The target is the biotin carboxyl carrier protein of acetyl-CoA carboxylase, which ferries biotin between the enzyme's active sites. The site combines a helical region near its N terminus with strands and loops of its C-terminal domain.

Target sequence: MDLRKLKKLIDLVEESGISELELTEGEESVRISRQGQAVQQPQQYTIPQQPAPSIQSDTTTPTANVVKEDVVQESDNALTSPMVGTFYRSSSPEADPYVEVGSTVKKGDTLCIVEAMKLLNEIEADRDGTIKKILVENAQPVEFGEPLFIIE

The starting binder is a helical miniprotein of 93 residues: SRERAVRIVRRIQRELEEVEDPREILEILEALRERFRGYPELFRMLTEIIRMYRRNLEKNAGKEGIRARMAAERAAAAARRRRRRARGGGASQ

Every complex here is a computed model, and every outcome is a prediction drawn from those models rather than a measurement. Each mutant is compared with its parent, the best design so far, and all swaps are in the binder.

What do P22H and R74S do together? The mutant ranks level with the parent. In helix 2, histidine keeps proline's contact with target L119 and adds a hydrogen bond to the backbone of target K118. In helix 4, serine trades arginine's hydrogen bond to target T86 for one to the backbone of target A139, and touches target Y88. Neither swap is kept.

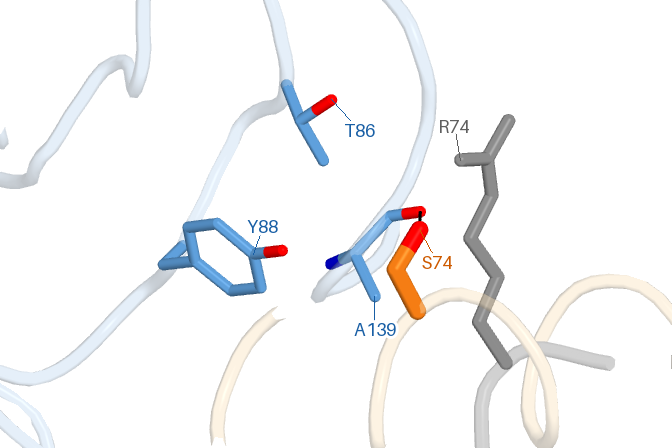
R74S near target T86, Y88 and A139, with the old side chain gray, the new one orange and target residues blue. In every panel, a dashed line is a polar contact in that particular model; the text goes by what most predictions agree on, which may be fewer bonds.

How does the binder respond to L32V, L57W and I66L? Predicted binding is essentially unchanged, and the parent stays. The shorter V32 leaves target L6 and only grazes target I10. W57 meets target L119 as leucine does, while L66 adds target S92 to its contact with target L120. Small gains and losses may cancel.

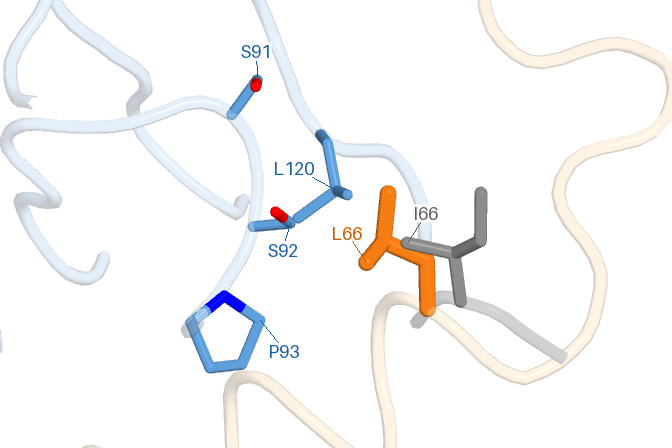
I66L beside target S91, S92, P93 and L120.

What follows from I12Q, Q13F and M52Y? This mutant is a poorer predicted binder and is dropped. In the parent, Q13 hydrogen-bonds to the backbone of target V84, M52 rests against target P82, and I12 has no consistent partner. Phenylalanine cannot make that side-chain bond, but the mutant cannot be placed reliably on the target, so the cause remains uncertain.

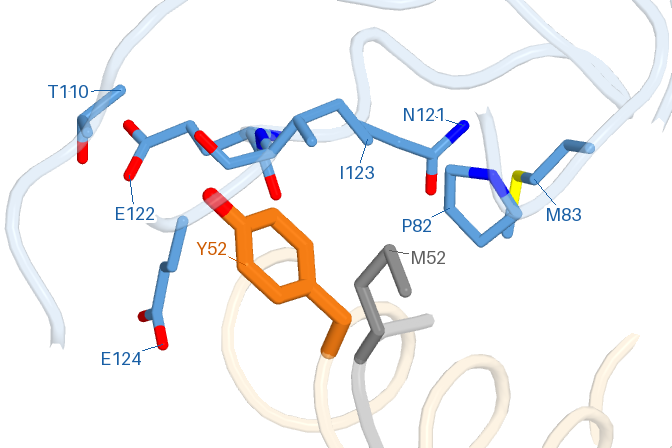
M52Y laid onto the parent's pose, near target P82, M83 and I123.

Does N56Q, in helix 3, matter by itself? The ranking hardly moves, so asparagine stays. Both amides touch target N121 and hydrogen-bond to the backbone of target E122. The longer glutamine also leans against that glutamate, without evident benefit.

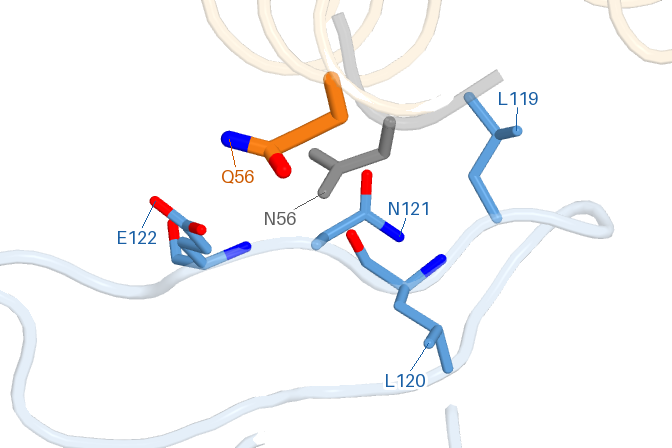
N56Q alongside target L119, L120, N121 and E122.

What about I28M, M52F and M70F? They bring a predicted gain, and this mutant becomes the parent. M28 extends beyond target M1 to target D2 and K5. F52 keeps target P82 and adds target I123. F70 retains methionine's partners, including target Y88, P93 and L120, and its backbone gains a hydrogen bond to that tyrosine. Fuller coverage of nonpolar surface may help, though no single swap can be credited.

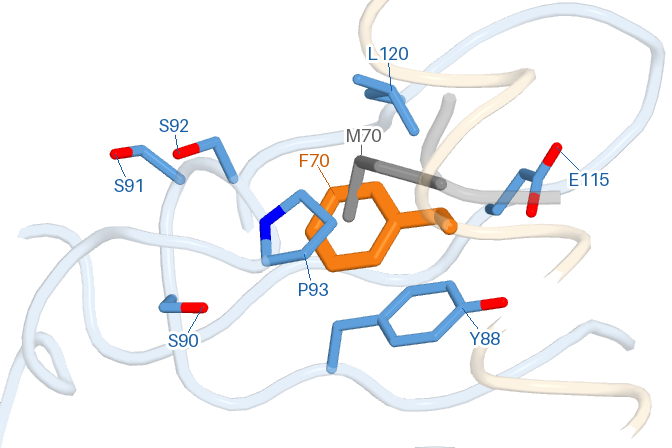
M70F among target Y88, S91, S92, P93 and L120.

Where do E18R, F36V and A77V leave the design? It ranks about the same, and the swaps are set aside. R18 loses glutamate's salt bridge to target K5, and V36 gives up the ring's contacts with target I10, V13 and E14. V77 sits more firmly against target A139. The contacts do not explain why the losses cost so little.

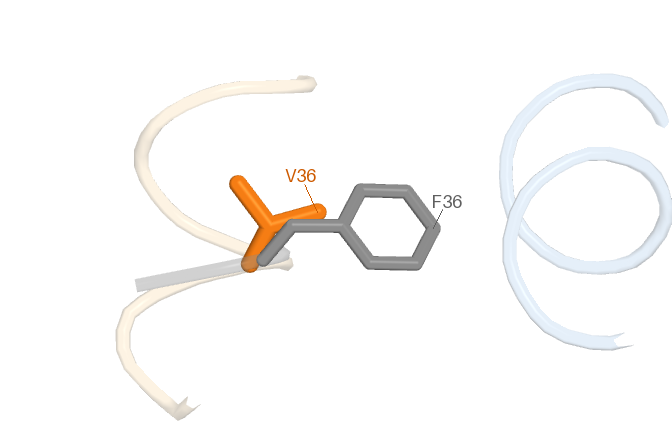
F36V, with the parent laid onto the new pose and no target residue close enough to draw.

How do V19L and I66W fare? The pair is predicted to impair binding and is discarded. L19 still touches target K5 and gains a backbone hydrogen bond to target K118. W66 leaves target S92 and spreads over target E115, K118, L119 and L120, while binder K63 and R67 lose contact with target L120. The bulky indole may displace its neighbors, although it is not tested alone.

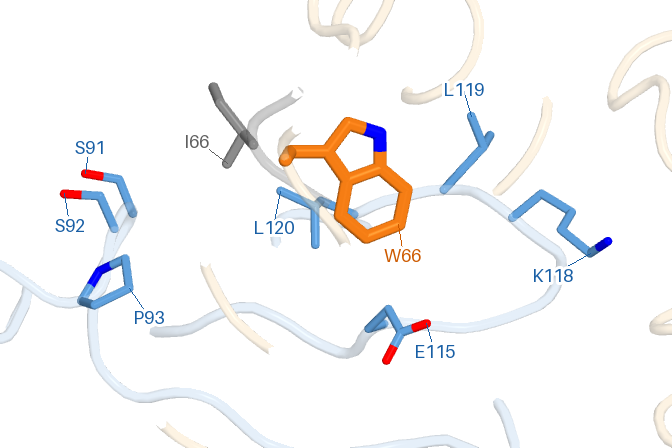
I66W with target S92, E115, K118, L119 and L120.

What happens when a loop takes the swap E20P? Predicted binding holds steady, and the parent is retained. Glutamate and proline both merely brush target K118, which suggests that this side chain contributes little to the interface.

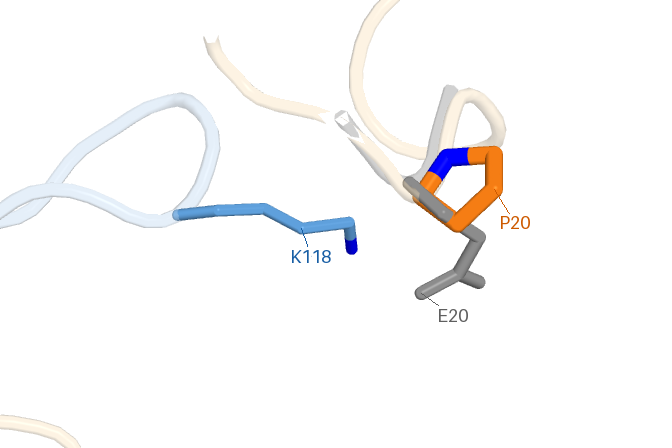
E20P near target K118.

Do R11S, E27F and A77F shift the ranking? They make no appreciable difference and are not adopted. S11 touches target L12 as arginine does, and F27 settles against target M1. F77 covers target E137, A139, Q140 and P141, a patch alanine scarcely reaches. Binder M28, however, loses target M1 and D2, perhaps offsetting the added surface.

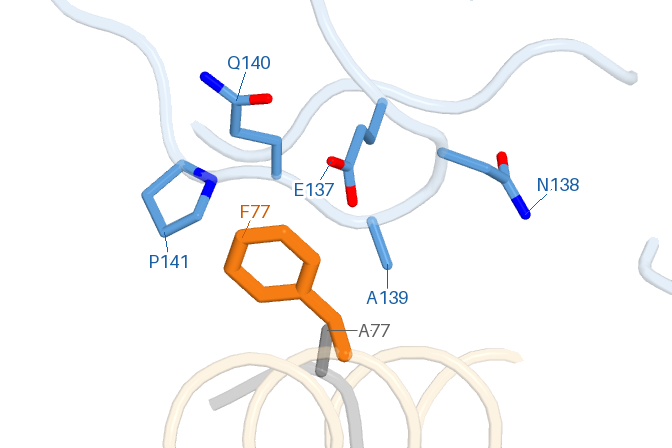
A77F beside target E137, A139, Q140 and P141.

What is the effect of V9F, Y39H and F70L? There is neither a clear predicted gain nor a loss, so the parent stands. F9 engages target F144 more fully than valine, whereas H39 loses most of tyrosine's contact with target I18 and L21. L70 preserves the backbone hydrogen bond to target Y88 and most of phenylalanine's partners, so an aromatic ring may be dispensable there.

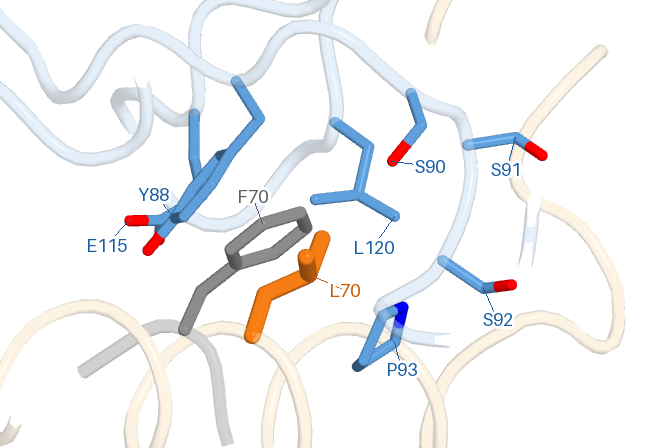
F70L among target Y88, S92, P93 and L120.

How does a mutant with I8L, E18R and E48F compare? It is a comparable predicted binder and is not carried forward. L8 keeps target V13 and adds target S16, and F48 firms up a marginal contact with target P82. R18 exchanges a salt bridge with target K5 for a position near the like-charged target K8, which may cancel those additions.

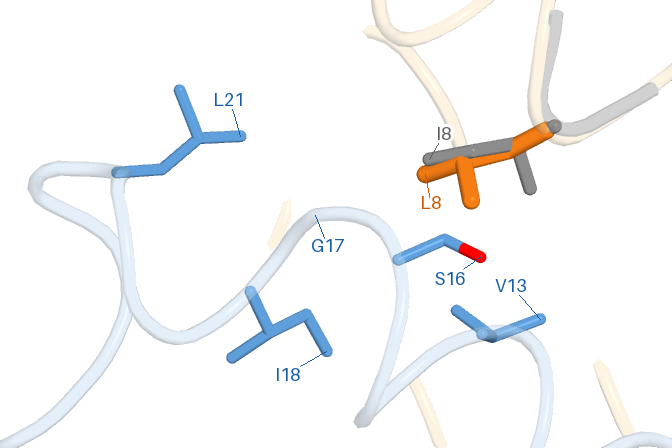
I8L near target V13, S16, I18 and L21.

What comes of R35M, F36I and L57F? The mutant ranks alongside the parent, which stays. M35 keeps contact with target I10 but cannot form arginine's salt bridge to target E14. Of the ring's partners, I36 retains only target V13, while F57 meets target L119 much as leucine does. This end of helix 2 appears tolerant.

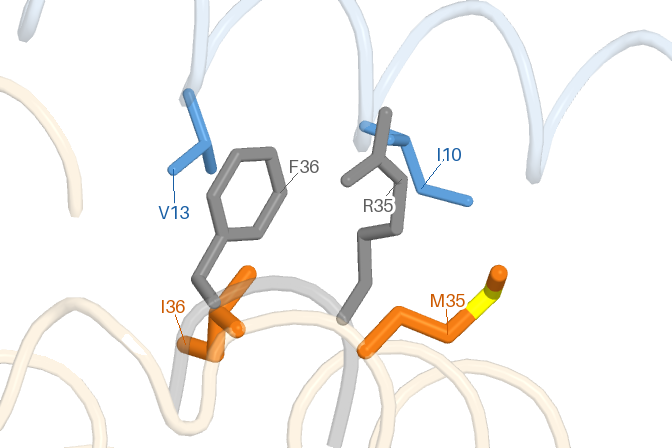
F36I and R35M near target I10 and V13, with the parent laid onto the new pose.

And if the swaps are R4L and F36L? Predicted binding is similar, and neither is retained. In helix 1, L4 replaces the salt bridge to target E20 with nonpolar contact across target G17, E20 and L21. L36 holds target V13 but lets go of target I10 and E14. Their separate effects cannot be told apart.

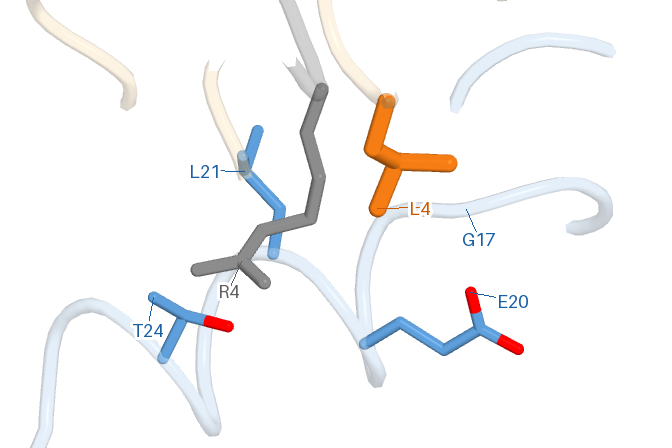
R4L beside target G17, E20, L21 and T24.

What do R4P and N60E bring? The mutant is predicted to bind better and becomes the parent. P4 gives up the salt bridge but lies against target E20 and L21, and binder I8 also reaches that leucine. Proline is often comfortable near the start of a helix. E60 keeps target L119 but loses asparagine's contact with target L120, including a hydrogen bond to its backbone.

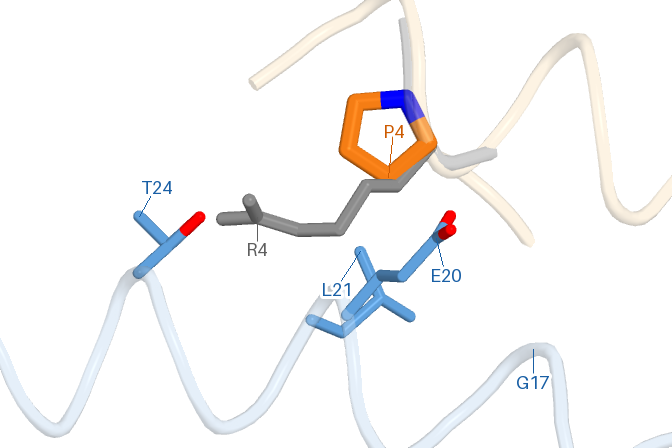
R4P beside target G17, E20, L21 and T24.

What does the reversal E60N do alone? It ranks higher and is carried forward. Asparagine regains the contact with target L120 and the hydrogen bond to its backbone, plausibly because an amide can donate a hydrogen bond where a carboxylate cannot. This points to R4P as the source of the preceding predicted gain.

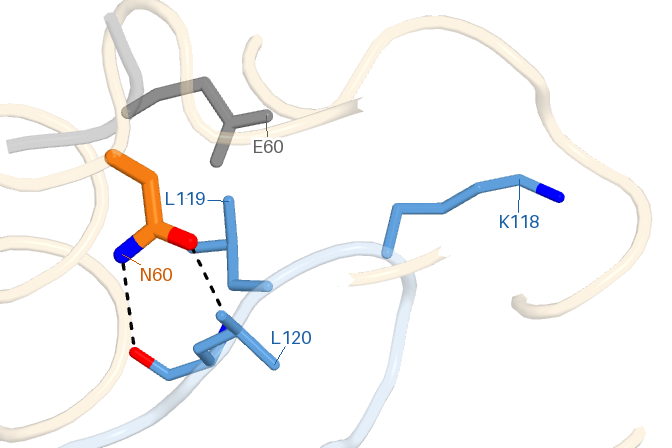
E60N next to target K118, L119 and L120.

How do P4R and N56Q play out together? The result is a large predicted loss, and the parent stays. R4 recovers its salt bridge to target E20 while binder R7 loses its own, so the arginines may compete. Q56 preserves asparagine's contacts, and since it is neutral in the starting design, suspicion falls on removing the proline. The contacts do not account for the size of the drop.

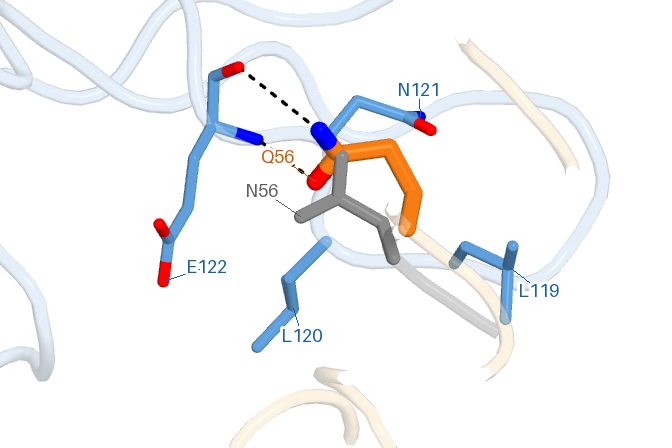
N56Q with target L119, L120, N121 and E122.

What does L42K do in helix 3? This mutant ranks lower and is not kept. Leucine rests against target L21, whereas lysine touches target V13 and makes a backbone hydrogen bond to target E20. Binder P4 and R7 lose their contacts with that glutamate, and binder R11 loses its hydrogen bond to target S16. A charge in this nonpolar patch probably unsettles the surrounding fit.

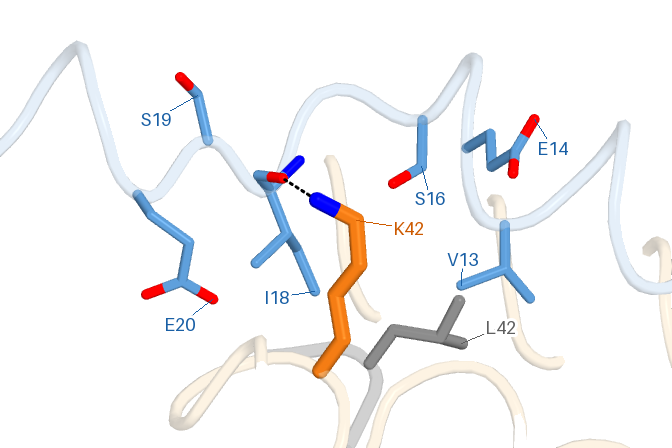
L42K near target V13, S16, I18 and E20, with the parent laid onto the new pose.

The best design overall carries R4P, I28M, M52F and M70F. It ranks far higher than the start, and its interface is modeled with confidence.

Final sequence: SREPAVRIVRRIQRELEEVEDPREILEMLEALRERFRGYPELFRMLTEIIRFYRRNLEKNAGKEGIRARFAAERAAAAARRRRRRARGGGASQ

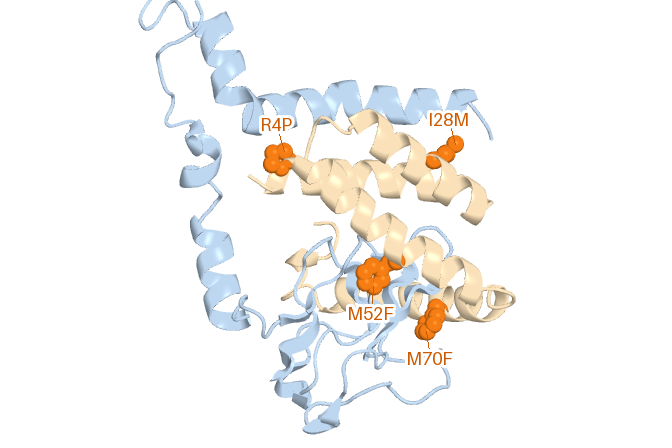
The final complex, with the target pale blue, the binder pale orange and side chains that differ from the start as orange spheres.

Against the target's N-terminal region, the predictions favor a nonpolar face with polar edges. Binder I8, M28, L32 and L42 cover target L6, L9, I10, V13 and L21, while proline at binder position 4 accompanies a salt bridge from binder R7 to target E20.

On the C-terminal domain, they favor sizable hydrophobic side chains at binder positions 52 and 70, facing target P82 and I123 and target Y88, P93 and L120 respectively, though their benefit is seen only together with binder M28. Polar side chains at binder Q13, Y53, N56, N60 and R67 hydrogen-bond to the target backbone, with asparagine preferred over glutamate at position 60.

The predictions argue against lysine at binder position 42 and a return to arginine at 4. Less certainly, because other swaps accompany them, they also discourage tryptophan at 66 and phenylalanine at 13. Extra aromatic contact at binder positions 9, 27, 48 and 77 brings no predicted gain in the combinations tried.